# Designing a minibinder against UPF0335 protein FG93_01368

The target is UPF0335 protein FG93_01368.

Target sequence: MDDPVQGDQLKSIVQRIERLEEEKKTIADDIKEVYAEAKGNGYDVKVLRKVVALRKRDLNERQEEEAILELYLQAVGESA

Starting binder sequence: DDEDDWDEDLEEEIEEALESLDEETEEFLEELAEMAEAGESSEALEKAADKFIRQNRKKLIDQMAEIVAGDD

This is the structural model for those sequences.
Amino acid sequence: MDDPVQGDQLKSIVQRIERLEEEKKTIADDIKEVYAEAKGNGYDVKVLRKVVALRKRDLNERQEEEAILELYLQAVGESA
Amino acid sequence: DDEDDWDEDLEEEIEEALESLDEETEEFLEELAEMAEAGESSEALEKAADKFIRQNRKKLIDQMAEIVAGDD
């Protein structure tokens, strides 16, 4: 308690954070791969994103109500 | 709805999100080192790391979902 082994503990924590970084990279790569495969199969990216957005609205529940409201507020505030 | 060209922006949005999250990680690692030099307990260090890891992972998932769903 008074004399912790700081070097080993810091290494352990850094390793956990490095694992998180690998997970982030893997998720991002997976998304890019799914996206590239859809493009190669002839899907338009704009159409794909609209389908995902429509399905997200279709799946909304009470807790998703706030997420959808925030999405709507962003669209109004950004007014492209 | 947004009917403008989005093709090339998707990959840039993914890269910007990763870069932003990586910057948060670097800032946290610096904060962690300062906490260790200040003599914070190992329990405090682990609690801060657990919280950061959970929040950073959640941010990634939320940002990717918004990117895929077309958030503008």

Every structure and binding outcome described here is a computed prediction, not a measurement.

## Along the binder's two helices

The starting design is our first reference, the design a mutant has to beat. Its Leu21 rests on target Lys24, while its Glu46 and Ile67 only graze target Ile13 and Arg49, respectively. What do the substitutions L21I, E46G and I67K do together?

Result: The modelled interface deteriorates, and no reliable pose emerges. Glycine may loosen the binder's second helix, and lysine may repel target Arg49, but these effects cannot be separated.

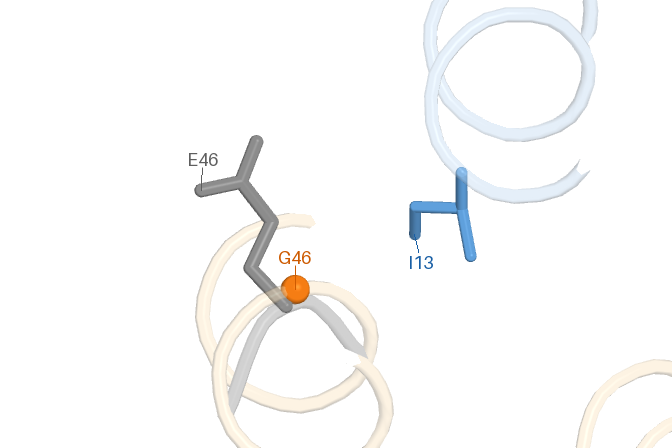
E46G overlaid on the reference pose near target Ile13, with the old side chain gray, the new residue orange and the target blue. Here and below, any dashes link polar atoms that lie close in one sampled model; the text counts only contacts that most of the models share.

Binder Leu10 lies against target Tyr35 and Arg49, binder Asp22 pairs with target Lys24 near the like-charged Glu21, and binder Leu29 brushes target Val14 and Ile17. What follows from L10E, D22E and L29M?

Result: The modelled interface holds about level, and the reference stays. The pose shifts, with Met29 settling on target Val14 and Ile17, Glu10 finding no steady partner, and Glu22 losing the salt bridge. Gains and losses plausibly cancel.

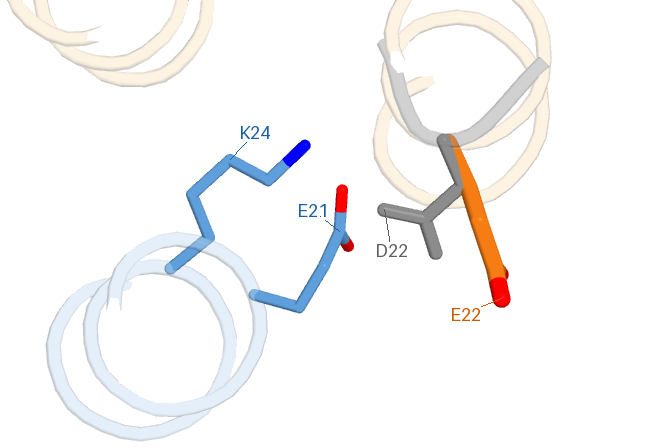
D22E beside target Glu21 and Lys24.

Binder Thr25 meets target Glu21, binder Leu32 covers target Leu10 and Ile13, and binder Ala69 just reaches target Arg49 and Ala53. How does a mutant with T25V, L32F and A69L fare?

Result: The modelled interface deteriorates, leaving the binder's placement uncertain. One possible cause is that valine lacks the hydroxyl that suits threonine to an acidic neighbour.

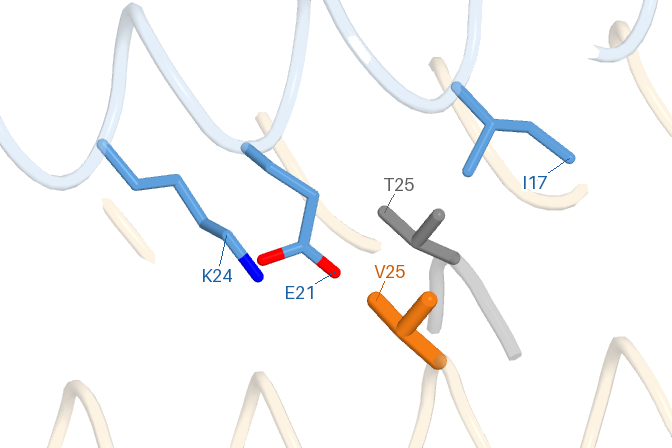
T25V among target Ile17, Glu21 and Lys24.

Binder Leu10 still sits on target Tyr35 and Arg49 and binder Leu21 on target Lys24, whereas binder Glu66 has no lasting contact. What about L10M, L21M and E66P?

Result: This mutant's modelled interface deteriorates and has no dependable pose. Proline cannot donate a backbone hydrogen bond, so it could disturb the second helix even without touching the target.

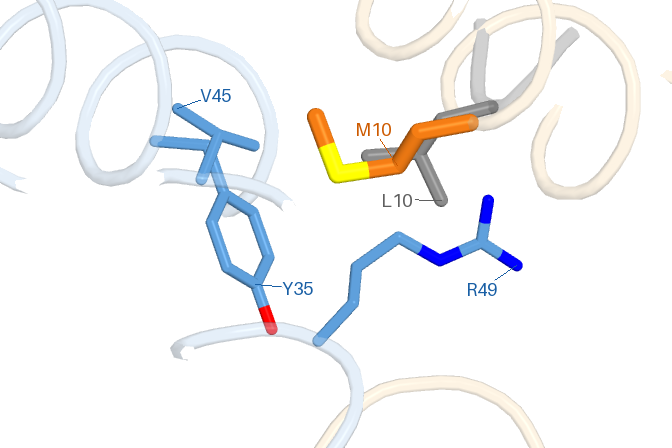
L10M with target Tyr35, Val45 and Arg49.

## The centre of the interface, around target Leu20 and Lys24

Binder Arg57 leans on target Leu20 and forms a salt bridge with Glu23. Binder Leu21 and Leu60 both touch target Lys24, the latter also Ile27. What happens with L21I, R57K and L60Y?

Result: The modelled interface is essentially unchanged, so nothing is carried forward. Binder Ile21 and Lys57 reproduce the old contacts, as similar side chains often do. Tyr60 keeps the packing and adds a hydrogen bond to the backbone of target Lys24, without a net benefit.

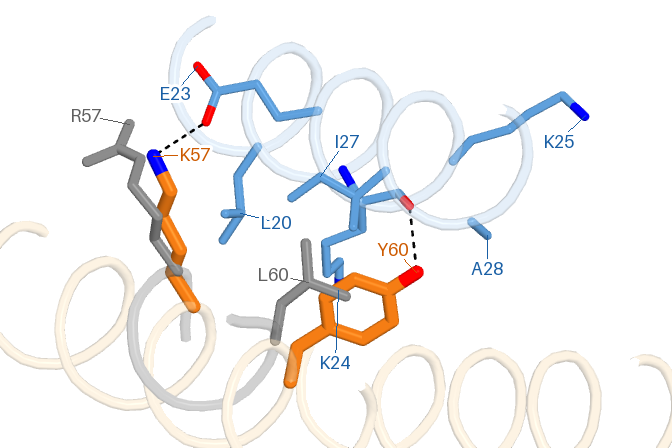
L60Y and R57K facing target Leu20, Glu23, Lys24 and Ile27.

Consider binder Leu60 again, on target Lys24 and Ile27. Binder Glu3 has no steady partner, and binder Gly70 skims target Arg49. Where do E3N, L60H and G70S take the design?

Result: The modelled interface improves greatly, and this mutant becomes the reference. His60 retains the packing and hydrogen-bonds to the backbone of target Lys24, while Asn3 and Ser70 make little or no contact. Among other shifts, binder Glu46 gains a salt bridge to target Arg16. Compact, polar histidine may suit this site, but the Tyr60 mutant makes the same hydrogen bond and salt bridge, so these contacts do not explain the gain.

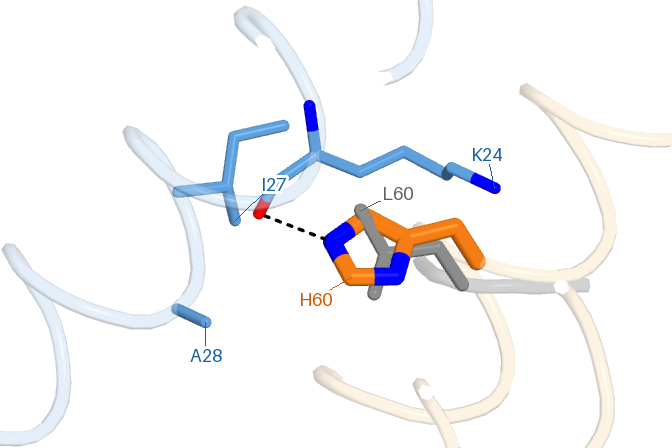
L60H against target Lys24, Ile27 and Ala28.

In the new reference, binder Leu10 touches target Tyr35, binder Glu40 grazes target Gln6, and binder Arg57 still engages target Leu20 and Glu23. What should we expect of L10M, E40S and R57K?

Result: The modelled interface deteriorates sharply, with no trustworthy pose. R57K is tolerated in an earlier mutant, which casts suspicion on Met10. Yet glutamate is also tolerated at binder position 10, so losing leucine cannot be the whole explanation.

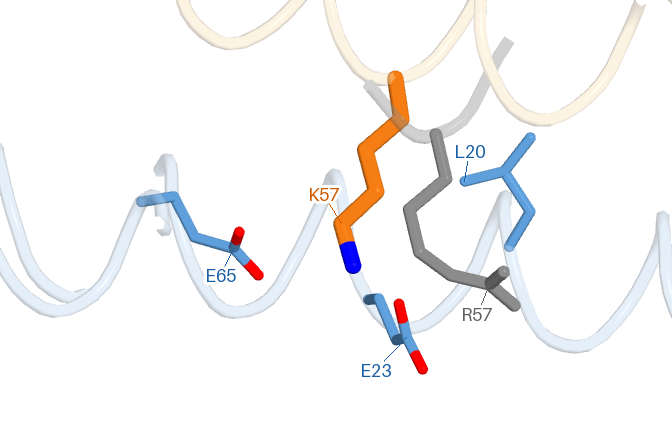
R57K with target Leu20, Glu23 and Glu65.

## The patch from target Gln6 to Ile17

Binder Phe28 lies on target Ile17, and binder Leu45 lightly touches target Gln6, Gln9, Leu10 and Ile13. Binder Glu46 hydrogen-bonds to target Gln9 and pairs with Arg16. What comes of F28N, L45I and E46L?

Result: The modelled interface deteriorates severely, and the binder cannot be placed with confidence. Asparagine is probably a poor cover for target Ile17, and leucine can make neither of glutamate's polar interactions.

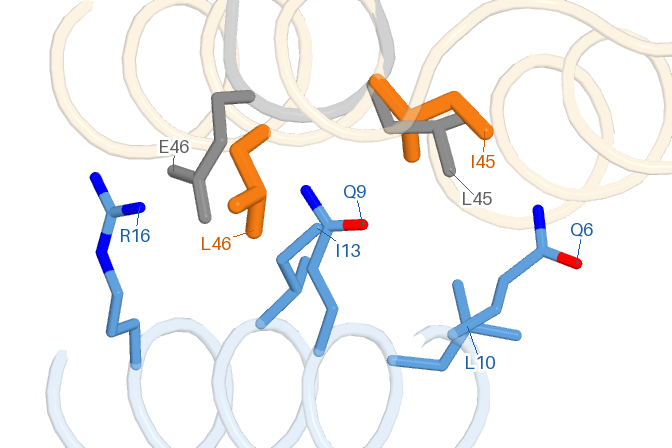
E46L and L45I overlaid on the reference pose, near target Gln6, Gln9, Leu10, Ile13 and Arg16.

Binder Asp7 forms a salt bridge with target Lys39, while binder Leu45 and Glu46 have the contacts just described. How do D7E, L45A and E46P compare with the reference?

Result: The modelled interface deteriorates. Glu7 preserves its salt bridge, Ala45 only grazes target Ile13, and Pro46 rests on target Gln9 and Ile13. The polar links of Glu46 disappear, as does the hydrogen bond from binder Ser42 to target Gln9, and proline's packing seems insufficient to replace them.

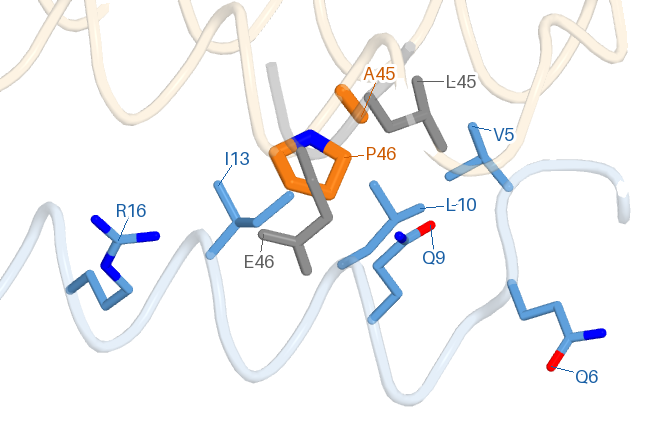
E46P and L45A near target Gln9, Ile13 and Arg16.

## The binder's ends and the helical faces between them

Binder Trp6 lies against target Lys39 and Val45. Binder Ala65 and Asp72 make only glancing contact with target Lys56 and Lys46, respectively. What is the effect of W6D, A65M and D72Q?

Result: The modelled interface improves, and all three substitutions enter the reference. The new side chains offer little explanation, since Asp6 sits near the like-charged target Asp44, and Met65 and Gln72 remain peripheral. However, binder Asp7, Leu10 and Ile14 gain packing on target Lys39, Arg49 and Ile31, respectively. Removing the bulky ring may let the first helix seat more closely.

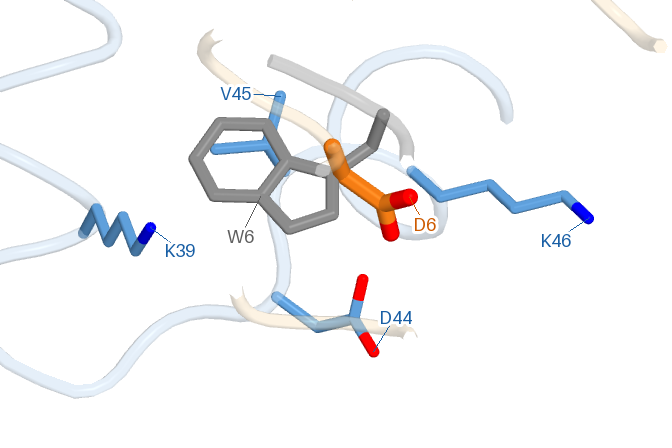
W6D among target Lys39, Asp44, Val45 and Lys46.

Binder Glu13 pairs with target Arg49, binder Phe28 covers target Ile17, and binder Glu46 links to target Gln9 and Arg16. What if the mutant carries E13A, F28D and E46V?

Result: No convincing pose remains, and the modelled interface deteriorates steeply. The likely costs are the removal of acidic partners for the target's arginines and the placing of a charge against its nonpolar Ile17.

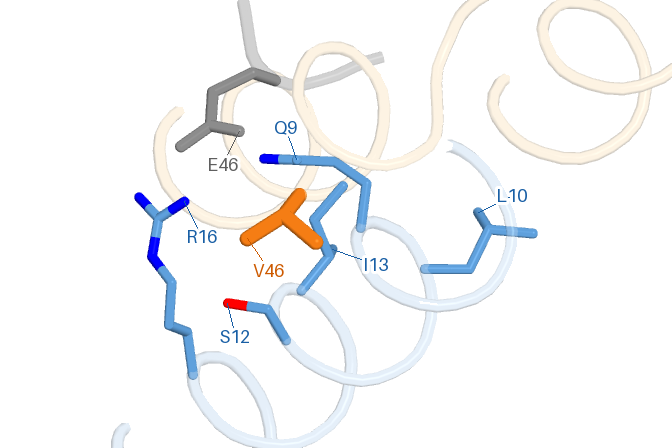
E46V overlaid on the reference pose beside target Gln9, Ile13 and Arg16.

Binder Asn3 brushes target Lys39, binder Thr25 now hydrogen-bonds to target Glu21, and binder Phe52 presses on target Ile17. How does the design respond to N3D, T25V and F52I?

Result: Its modelled interface deteriorates markedly, and its position becomes uncertain. Valine cannot keep threonine's hydrogen bond, which fits both mutants containing T25V. The smaller Ile52 may also leave target Ile17 less well covered.

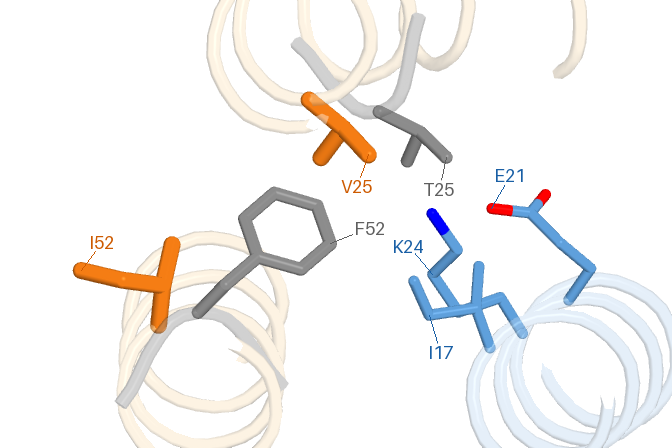
T25V and F52I overlaid on the reference pose, with target Ile17, Glu21 and Lys24.

Binder Asp6 is close to target Asp44, binder Glu15 packs and pairs with target Lys32, and binder Arg57 spans target Leu20 and Glu23. What do the charge changes D6N, E15M and R57E bring?

Result: The modelled interface deteriorates greatly, without a reliable pose to inspect. Glu57 would face target Glu23 with the same charge, and Met15 cannot form a salt bridge. Any relief from neutralising binder Asp6 appears to be outweighed.

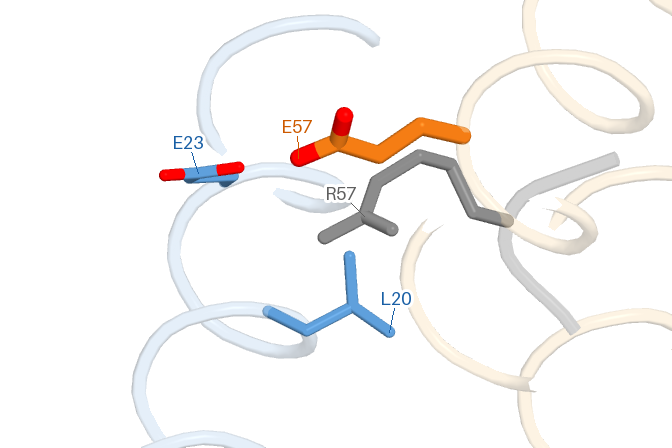
R57E opposite target Leu20 and Glu23.

Binder Leu32 sits on target Leu10 and Ile13, binder Ser70 meets target Arg49, and binder Asp71 skims target Lys50 and Ala53. What happens with L32F, S70V and D71N?

Result: Here the modelled interface deteriorates. Phe32 and Val70 keep the same partners, but Asn71 has no steady contact, and binder Leu18 and Leu45 come away from target Ala28 and Gln6. A larger ring at binder position 32 might disturb the fit, consistent with the earlier L32F mutant.

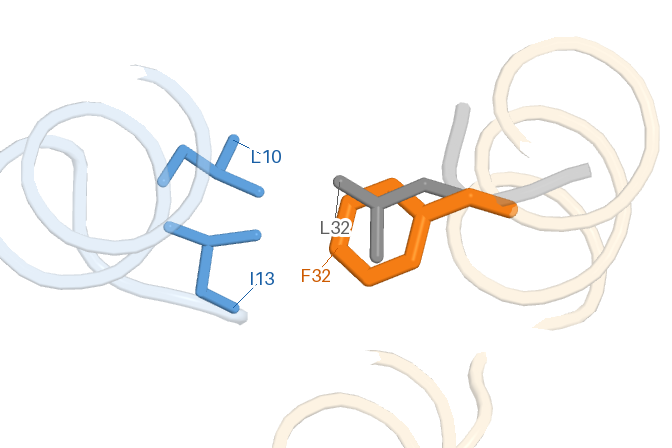
L32F against target Leu10 and Ile13.

Binder Asp4 has a backbone hydrogen bond with target Lys39, binder Ala36 touches target Leu10, and binder Arg57 contacts target Leu20 and Glu23. Where do D4S, A36G and R57I lead?

Result: The modelled interface deteriorates. Ser4 and Gly36 lose steady contact, and Ile57 stays on target Leu20 without the salt bridge. This suggests that packing does only part of arginine's job, although the other losses may share the blame.

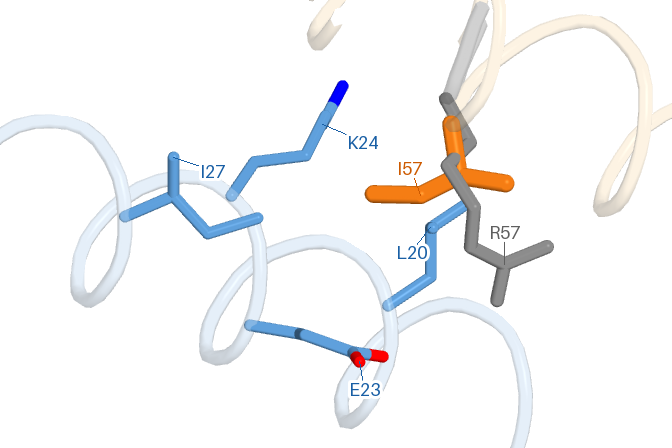
R57I with target Leu20, Glu23, Lys24 and Ile27.

## Around target Tyr35 and the edges of the interface

Binder Val68 nestles against target Ile31 and Tyr35, with a backbone hydrogen bond to the latter. Binder Asn56 touches target Leu20 and hydrogen-bonds to Lys24, and binder Asp22 lies near target Glu21. How do D22K, N56W and V68E fare?

Result: The modelled interface deteriorates heavily, and no pose is dependable. Lys22 ought to suit its acidic neighbour, so the likelier causes are a charge in the nonpolar site of Val68 and tryptophan's bulk in place of Asn56.

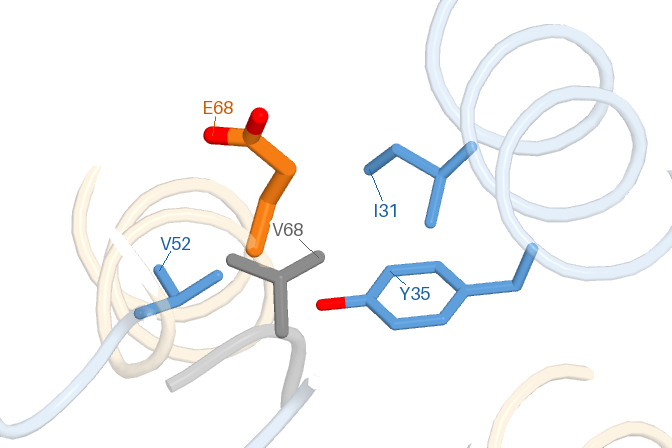
V68E overlaid on the reference pose among target Ile31, Tyr35 and Val52.

Binder Asp7 packs and pairs with target Lys39, binder Leu18 rests on target Lys24 and Ala28, and binder Glu40 has a backbone hydrogen bond with target Gln6. What results from D7Y, L18M and E40S?

Result: The modelled interface improves, making this mutant the reference. Tyr7 gives up the salt bridge, lies across target Tyr35, Ala36 and Lys39, and hydrogen-bonds to the backbone of target Lys32. Met18 keeps leucine's partners, Ser40 only grazes target Gln6, and binder Asn3 gains hydrogen bonds to the backbone of target Tyr43 and Val45. Tyrosine's broad ring and polar tip plausibly help anchor this end, though the substitution is not tested alone.

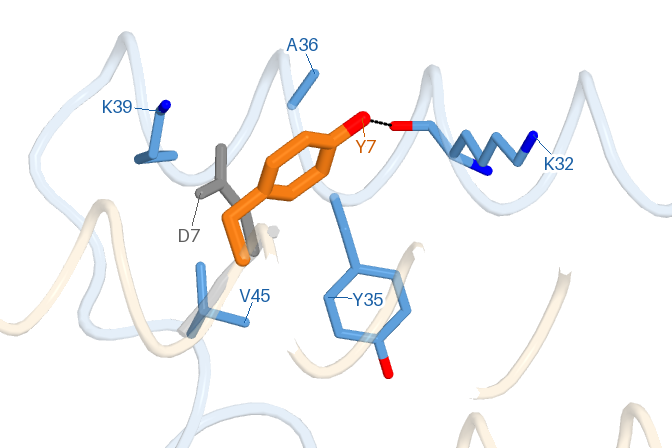
D7Y with target Lys32, Tyr35, Ala36 and Lys39.

Binder Glu30 and Glu37 have no steady target partners, while binder Ser42 hydrogen-bonds to target Gln9. What do the alanine substitutions E30A, E37A and S42A do?

Result: The modelled interface stays much the same, and the reference is retained. Ala30 and Ala37 remain out of contact, Ala42 rests against target Gln9, and binder Leu45 gains contact with target Leu10. Packing may make up for the lost hydrogen bonding.

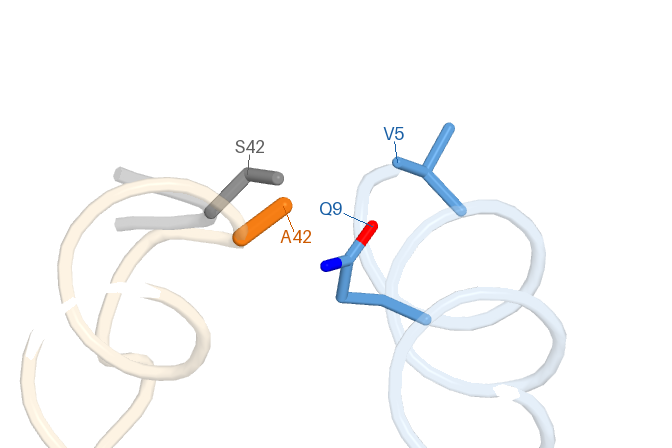
S42A beside target Val5 and Gln9.

Binder Asp6 now touches target Val45 and Lys46 near Asp44, binder Met64 lies on target Ala28 and Ile31, and binder Ser70 brushes target Arg49, Lys50 and Ala53. What follows from D6W, M64H and S70Q?

Result: The modelled interface deteriorates drastically, leaving no credible pose. Polar histidine may fit poorly on the patch that methionine covers. Trp6 is compatible with a pose in the starting design, so any harm from it probably depends on its new surroundings, such as binder Tyr7.

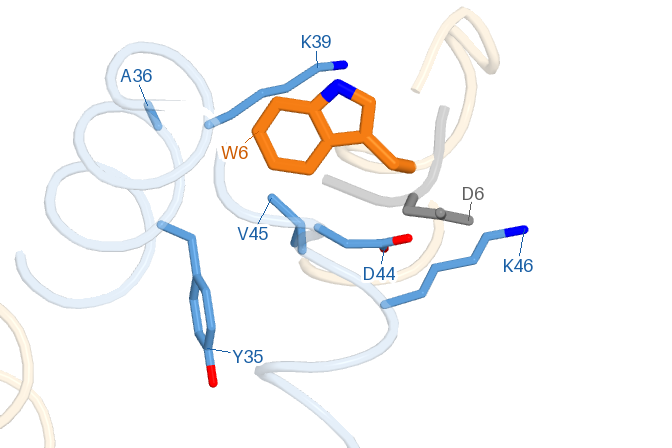
D6W near target Tyr35, Lys39, Asp44, Val45 and Lys46.

## The whole interface

The best design carries E3N, W6D, D7Y, L18M, E40S, L60H, A65M, G70S and D72Q. Its modelled interface improves greatly on that of the starting design and is predicted with confidence.

Final binder sequence: DDNDDDYEDLEEEIEEAMESLDEETEEFLEELAEMAEAGSSSEALEKAADKFIRQNRKKHIDQMMEIVASDQ

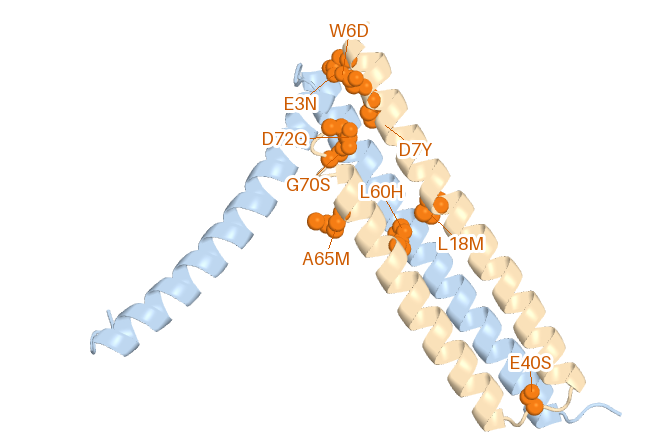
The final complex, with the target pale blue, the binder pale orange and side chains that differ from the start shown as orange spheres.

What does this target want from a binder? Because the substitutions come in groups, lessons about single positions are inferences. The predictions favor a nonpolar strip along both helices: binder Leu32 on target Leu10 and Ile13, binder Phe28, Phe52 and Ile53 around target Ile17, and binder Ile14, Met64 and Val68 around target Ile31.

Beside that strip, they favor complementary charges. Binder Glu46 and Asp50 meet target Arg16, binder Glu13 and Glu15 meet target Arg49 and Lys32, and a long, positive side chain at binder position 57 meets target Glu23. They also favor a hydroxyl at binder position 25 for target Glu21, and rings that pack while hydrogen-bonding to the target's backbone, as binder Tyr7 and His60 do.

The predictions disfavor polar or charged replacements at binder positions 28, 64 and 68, the loss of Glu46, and the loss of positive charge at position 57. They also argue for avoiding bulky rings at binder positions 6, 32 and 56, and for keeping glycine and proline out of the helices.